A phenylalanine on a helix of the target, a DUF4180 domain-containing protein from Rhodobacterales, lies at the heart of this site, with arginines and acidic residues around it. The starting design is a helical minibinder of 64 residues. Every structure and outcome here is a computed prediction, and none rests on a binding measurement.

Target sequence: MIRTHADLMDLIGNAAYGREPRLVRDKTDFAPEFWNLRSGLLGELTQKLTNYGLTLHLTGDFSGEAAGSRALHDFFVETQRTGPVTLETPIR

Starting design: MKLSEEDKKFVEEMLKDDPEEYLIMIYYLLKSGISPERLSKFKKLLKIFFKENPERFKKIFEKL

In silico complex, binder last:
């Protein structure tokens, strides 16, 4: 379970040094607070992916979370376009 | 000044929902260097909000 800033740094570090520039993870691999932008965790993850030249493909369904937060909805719309974070089921 | 229909709708969305979460979203998009298309509009709205609400702006980003 990726829950903390330290877990996030471990994920990024392992990907950056493990020759895996394209991460694939499921929605449930992360603590639910990641999908709350106020936590700062998703934002930091996205910044680190870009900084290290990594991408993350998320499996699972984010329609509920996006329906409950316009900010999260628009965040995914924007990050999907440039590619640091893509979704198996795209947000529109 | 001319305000497009899109600009009016964007301001309405910001004011109706959680404006602080939306500003945090814009901040992280900017920090990540993501897309200039909507990003220029987002930057304008951040500047306007900061000018009108400097203490609230600081409070939103204090713990990020």
């Amino acid at each position: 379970m990726i829950r903390t800033h330290a877990d996030l740094m471990d994920l990024i570090g392992n990907a950056a040094y493990g020759r895996e520039p394209r991460l694939v993870r499921d929605k449930t691999d992360f603590a639910p607070e990641f999908w709350n932008l106020r936590s700062g965790l998703l934002g930091e993850l996205t910044q680190k992916l870009t900084n290290y030249g990594l991408t993350l493909h998320l499996t699972g369904d984010f329609s509920g979370e996006a329906a409950g937060s316009r900010a999260l909805h628009d965040f995914f719309v924007e990050t999907q376009r440039t590619g640091p974070v893509t979704l198996e089921t795209p947000i529109r | 000044m001319k305000l497009s229909e899109e600009d009016k709708k964007f301001v309405e969305e910001m004011l109706k929902d959680d404006p602080e979460e939306y500003l945090i979203m814009i901040y992280y998009l900017l920090k990540s260097g993501i897309s200039p298309e909507r990003l220029s509009k987002f930057k304008k709205l951040l500047k306007i909000f900061f000018k009108e609400n400097p203490e609230r702006f600081k409070k939103i980003f204090e713990k990020l």

Each step makes one mutation in the incumbent, the best design so far, and is judged against it. Both chains have an R38, so its owner is always named.

Q: What does S35K do in a binder loop?

A: It is predicted to be tolerated, with no real gain, so the starting design remains the incumbent. The serine only grazes target E78, R81 and T82, and the lysine finds no lasting partner, even with a glutamate nearby.

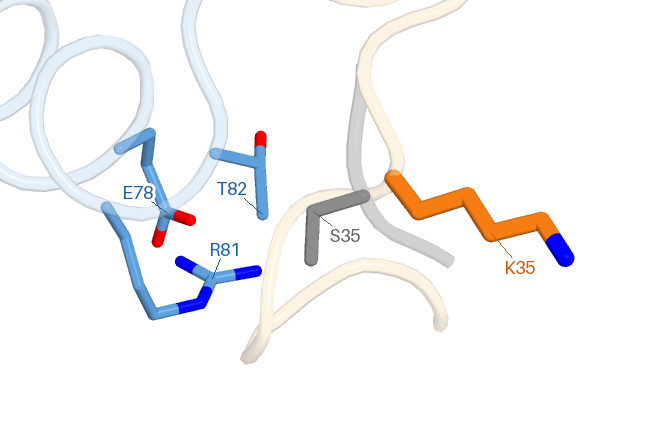
S35K near target E78, R81 and T82, with the old side chain gray, the new one orange and target residues blue. The close-ups each come from a single predicted structure, whose polar contacts are dashed; the description keeps to bonds found in a majority of the models.

Q: How does E21W fare in the binder's second helix?

A: Computed binding goes down sharply. The glutamate rests against target L37 and A71 and hydrogen-bonds to S69. With tryptophan the binder cannot be placed reliably, so there are no new contacts to read, but the ring may be too bulky for this spot.

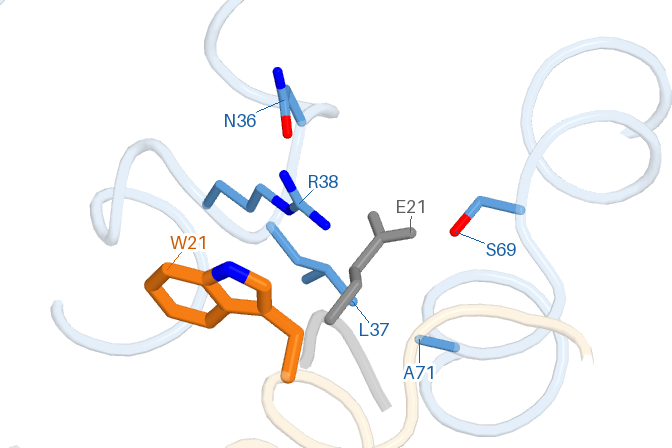
E21W beside target N36, L37, R38, S69 and A71.

Q: And E21D, at the same position?

A: This is computed to be unfavorable. Aspartate forms a salt bridge with target R38 but gives up target L37, A71 and S69. Negative charge alone seems insufficient, and glutamate's length probably matters too.

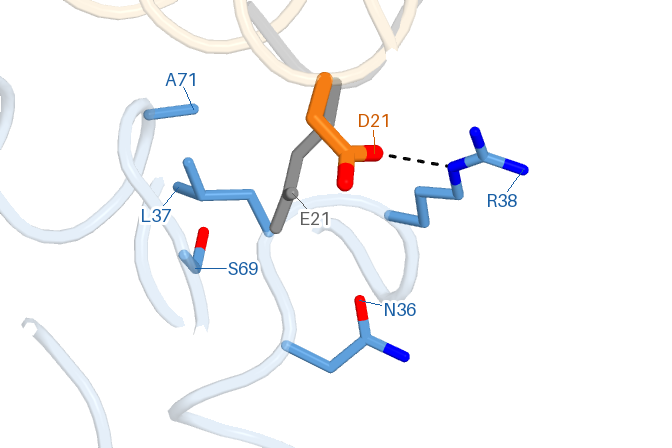
E21D beside target N36, L37, R38, S69 and A71.

Q: What follows from F42Y in the binder's third helix?

A: The mutation is predicted to be advantageous, and this design becomes the incumbent. The ring still lies against target E78, and its new hydroxyl adds a hydrogen bond to that residue. Giving the carboxylate a donor plausibly outweighs the hydrogen bonds lost elsewhere, at target Q47.

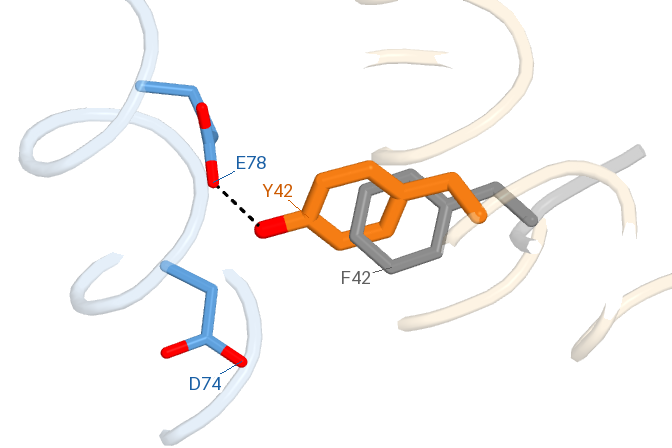
F42Y with target D74 and E78.

Q: What is the effect of M25F in the second helix?

A: Computed binding goes down. Methionine touches target L37, A71 and F75, all nonpolar. Phenylalanine keeps target F75 but otherwise meets the acidic D74 and E78, while binder L29 loses its own contact with F75. A flexible chain may fit this patch better than a rigid ring.

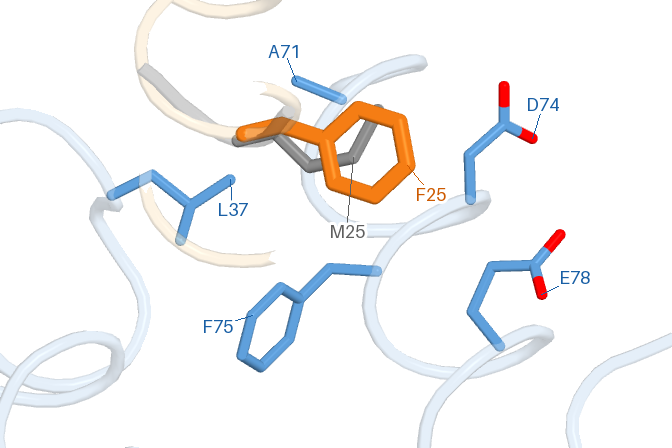
M25F among target L37, A71, D74, F75 and E78.

Q: How does the design respond to M14R in the first helix?

A: Computed binding goes up, and M14R joins F42Y in the incumbent. Methionine has no stable contact with the target, whereas arginine makes a salt bridge to target D74 and lies along target R70. The bridge apparently repays the cost of bringing like charges together.

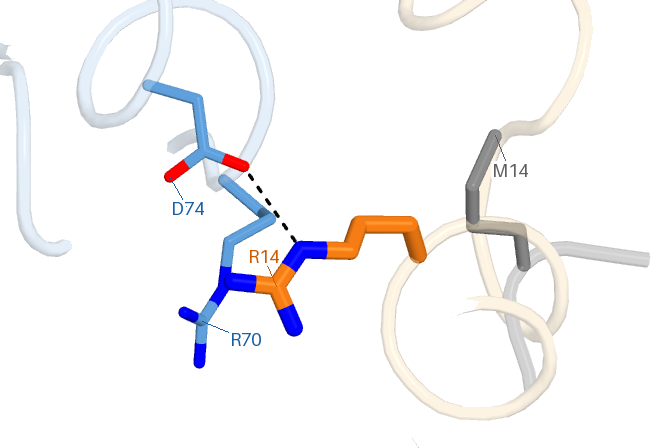
M14R with target R70 and D74, the old binder overlaid on the new pose.

Q: What about Y28M in the second helix?

A: It is predicted to be damaging. Tyrosine covers target G40 and G43, while methionine reaches target L37, L42, G43 and F75, and binder S32 loses its backbone hydrogen bond to target T50. Glycines leave the backbone exposed, a surface that a flat ring probably covers better.

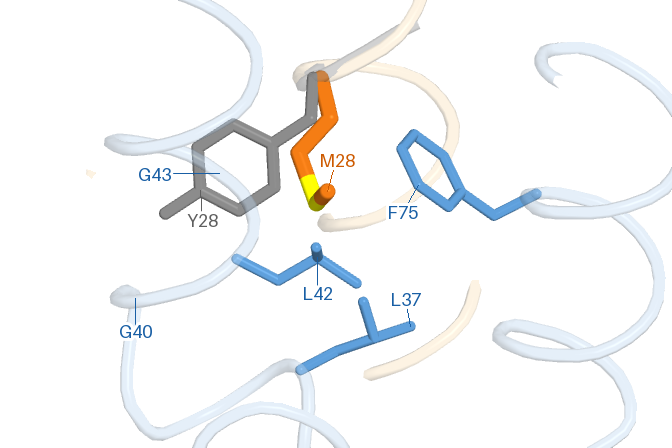
Y28M among target L37, G40, L42, G43 and F75.

Q: Where does S32A, further along that helix, lead?

A: The step is computed to be favorable and is carried forward. Alanine keeps the backbone hydrogen bond to target T50 and adds contact with target P84, whose nonpolar ring suits a methyl group. Farther off, binder E13 and D17 gain salt bridges to target R70, and binder Y22 bonds to its backbone, so the benefit may not be purely local.

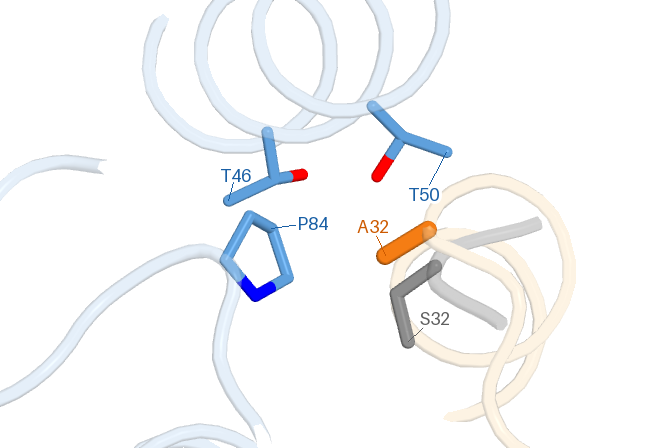
S32A with target T46, T50 and P84.

Q: What happens with L64I at the binder's C-terminus?

A: Computed binding falls. Neither side chain holds on to the target, so direct contacts do not explain the result. Binder D17 and Y22 lose their new bonds to target R70, which hints at an indirect effect.

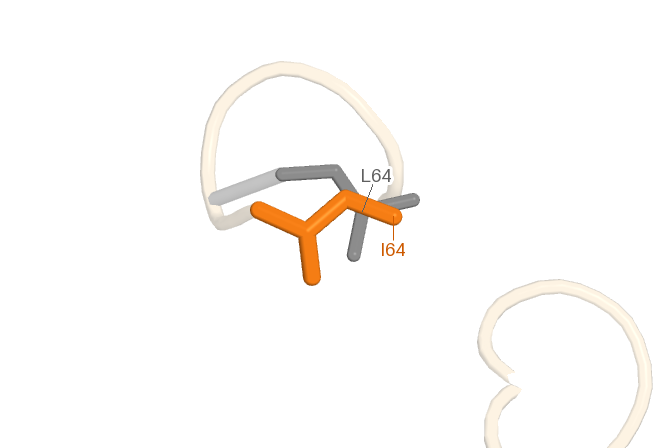
L64I, with no target residue near enough to draw.

Q: How does Y28N compare with the incumbent?

A: It is predicted to be severely damaging. In the incumbent, the tyrosine leans on target L37 and G43 and hydrogen-bonds to the backbone of L37 and G40. Asparagine touches target G43 and F75 without those bonds, and is probably too small to replace the ring's surface.

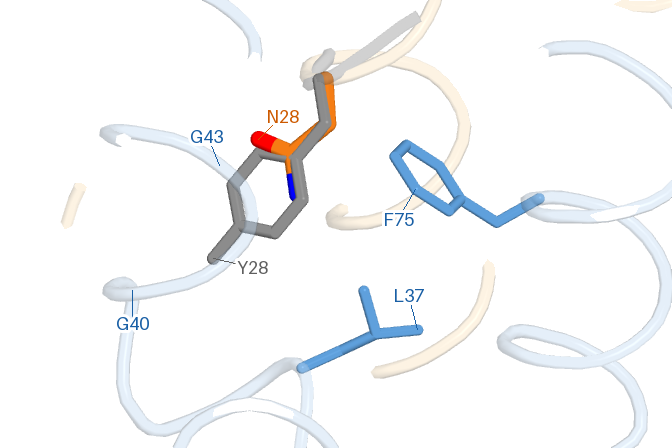
Y28N among target L37, G40, G43 and F75.

Q: What comes of D17E in the first helix?

A: Computed binding drops steeply. Aspartate forms a salt bridge with target R70, which glutamate hardly reaches, and binder Y22 loses its bond to that arginine's backbone. The charge is unchanged, so the extra methylene likely puts the carboxylate out of position.

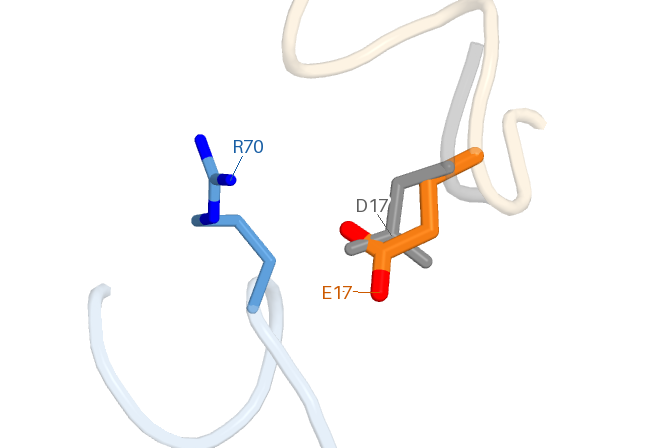
D17E next to target R70.

Q: And E20D, in the second helix?

A: This is computed to be strongly unfavorable. Glutamate makes a salt bridge with target R38, but aspartate only brushes it, presumably for lack of reach. The salt bridges to target R70 disappear as well. As at binder positions 17 and 21, the two acids are not interchangeable.

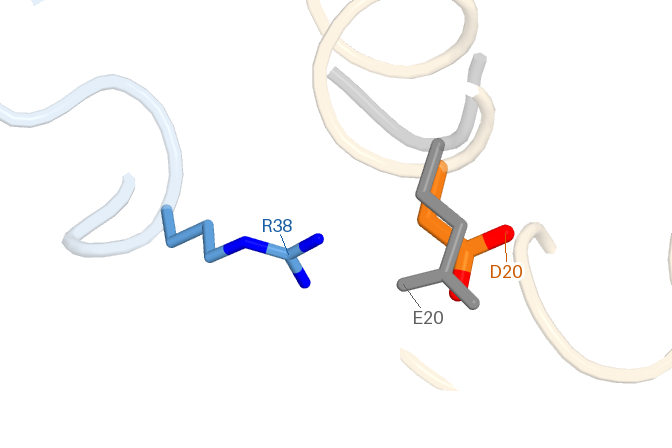
E20D next to target R38.

Q: What does F10H do in the first helix?

A: The mutation is predicted to be highly damaging. Neither residue has a persistent target contact here, yet binder E13, D17 and Y22 all lose bonds to target R70. Perhaps phenylalanine helps hold the first helix in place in a way that the more polar histidine cannot.

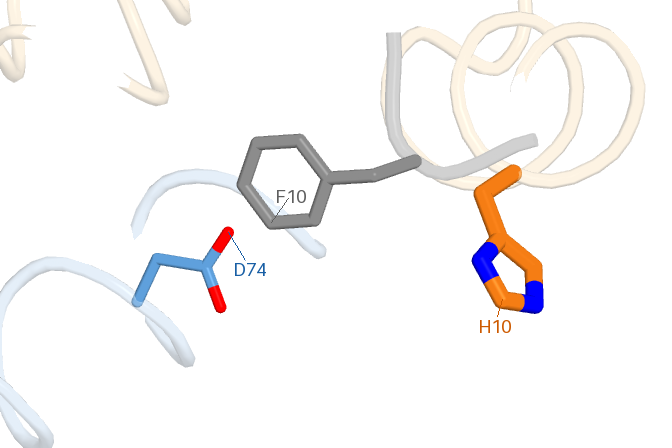
F10H with target D74.

Q: How does L39I turn out in the third helix?

A: Computed binding goes down a long way. Leucine just skims target E78 and isoleucine makes no steady contact, a difference too small to explain the loss. Bonds to target R70 vanish again, so the beta-branched side chain may disturb how the binder's helices fit together.

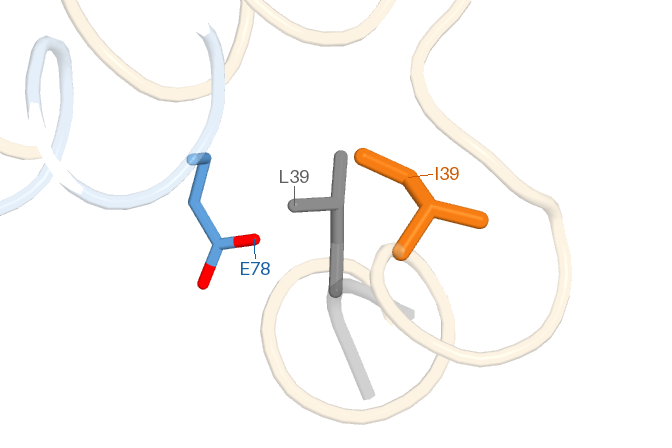
L39I with target E78.

Q: What if Y42F restores the original residue at that position?

A: The reversal is computed to be unfavorable. Tyrosine lies against target D74 and E78 and hydrogen-bonds to E78, while phenylalanine merely touches E78. The salt bridges to target R70 are also lost. Together with F42Y, this suggests that the hydroxyl is useful in both backgrounds.

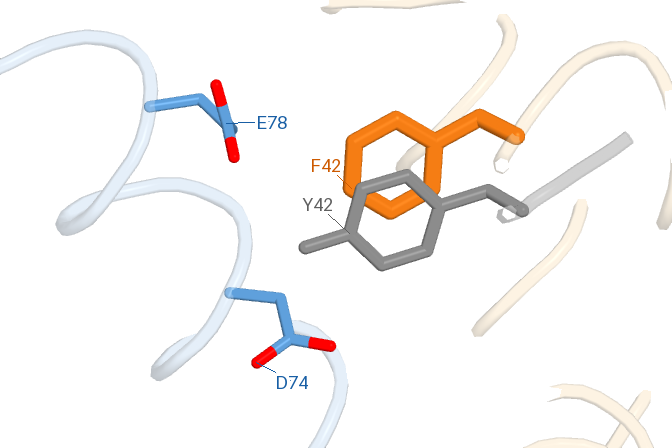
Y42F with target D74 and E78.

Q: What is the result of Y28W?

A: It is predicted to be tolerated, about level with the incumbent, which stays. Tryptophan lies against target G43, E44 and Q47, without tyrosine's hydrogen bonds to the backbone of target L37 and G40. Set beside methionine and asparagine, it suggests that a broad aromatic face matters more here than those bonds.

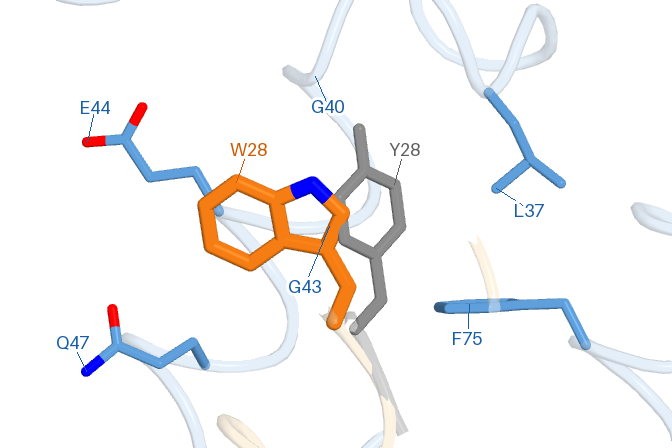
Y28W among target L37, G40, G43, E44, Q47 and F75.

The best design overall carries M14R+S32A+F42Y, and its computed binding is far better than that of the start.

Final design: MKLSEEDKKFVEERLKDDPEEYLIMIYYLLKAGISPERLSKYKKLLKIFFKENPERFKKIFEKL

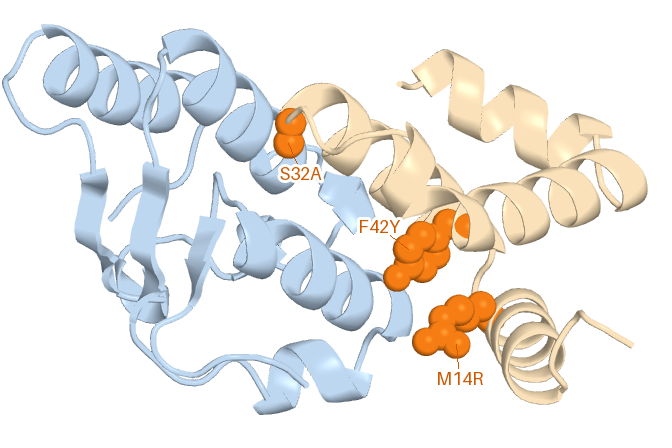
The whole final complex, with the target pale blue, the binder pale orange and the side chains changed by M14R+S32A+F42Y as orange spheres.

Against this target, the predictions favor a binder whose second helix covers the nonpolar center. Binder I24, M25 and L29 together meet target L37, A71 and F75, with methionine preferred over phenylalanine at 25. Binder position 28 does best with a large aromatic ring over target G43, and position 32 with alanine beside target P84.

Around that center, they favor polar side chains of the proper length. Binder D17 and E13 pair with target R70, binder E20 and D18 with target R38, and binder E21 with target S69. Binder R14 and Y22 engage target D74, while binder Y42 and R38 engage target E78. The predictions argue against exchanging aspartate and glutamate at binder positions 17, 20 and 21, putting tryptophan at 21, or removing the ring at 28. They also favor keeping binder F10, L39 and L64, which scarcely meet the target but may support the residues that do.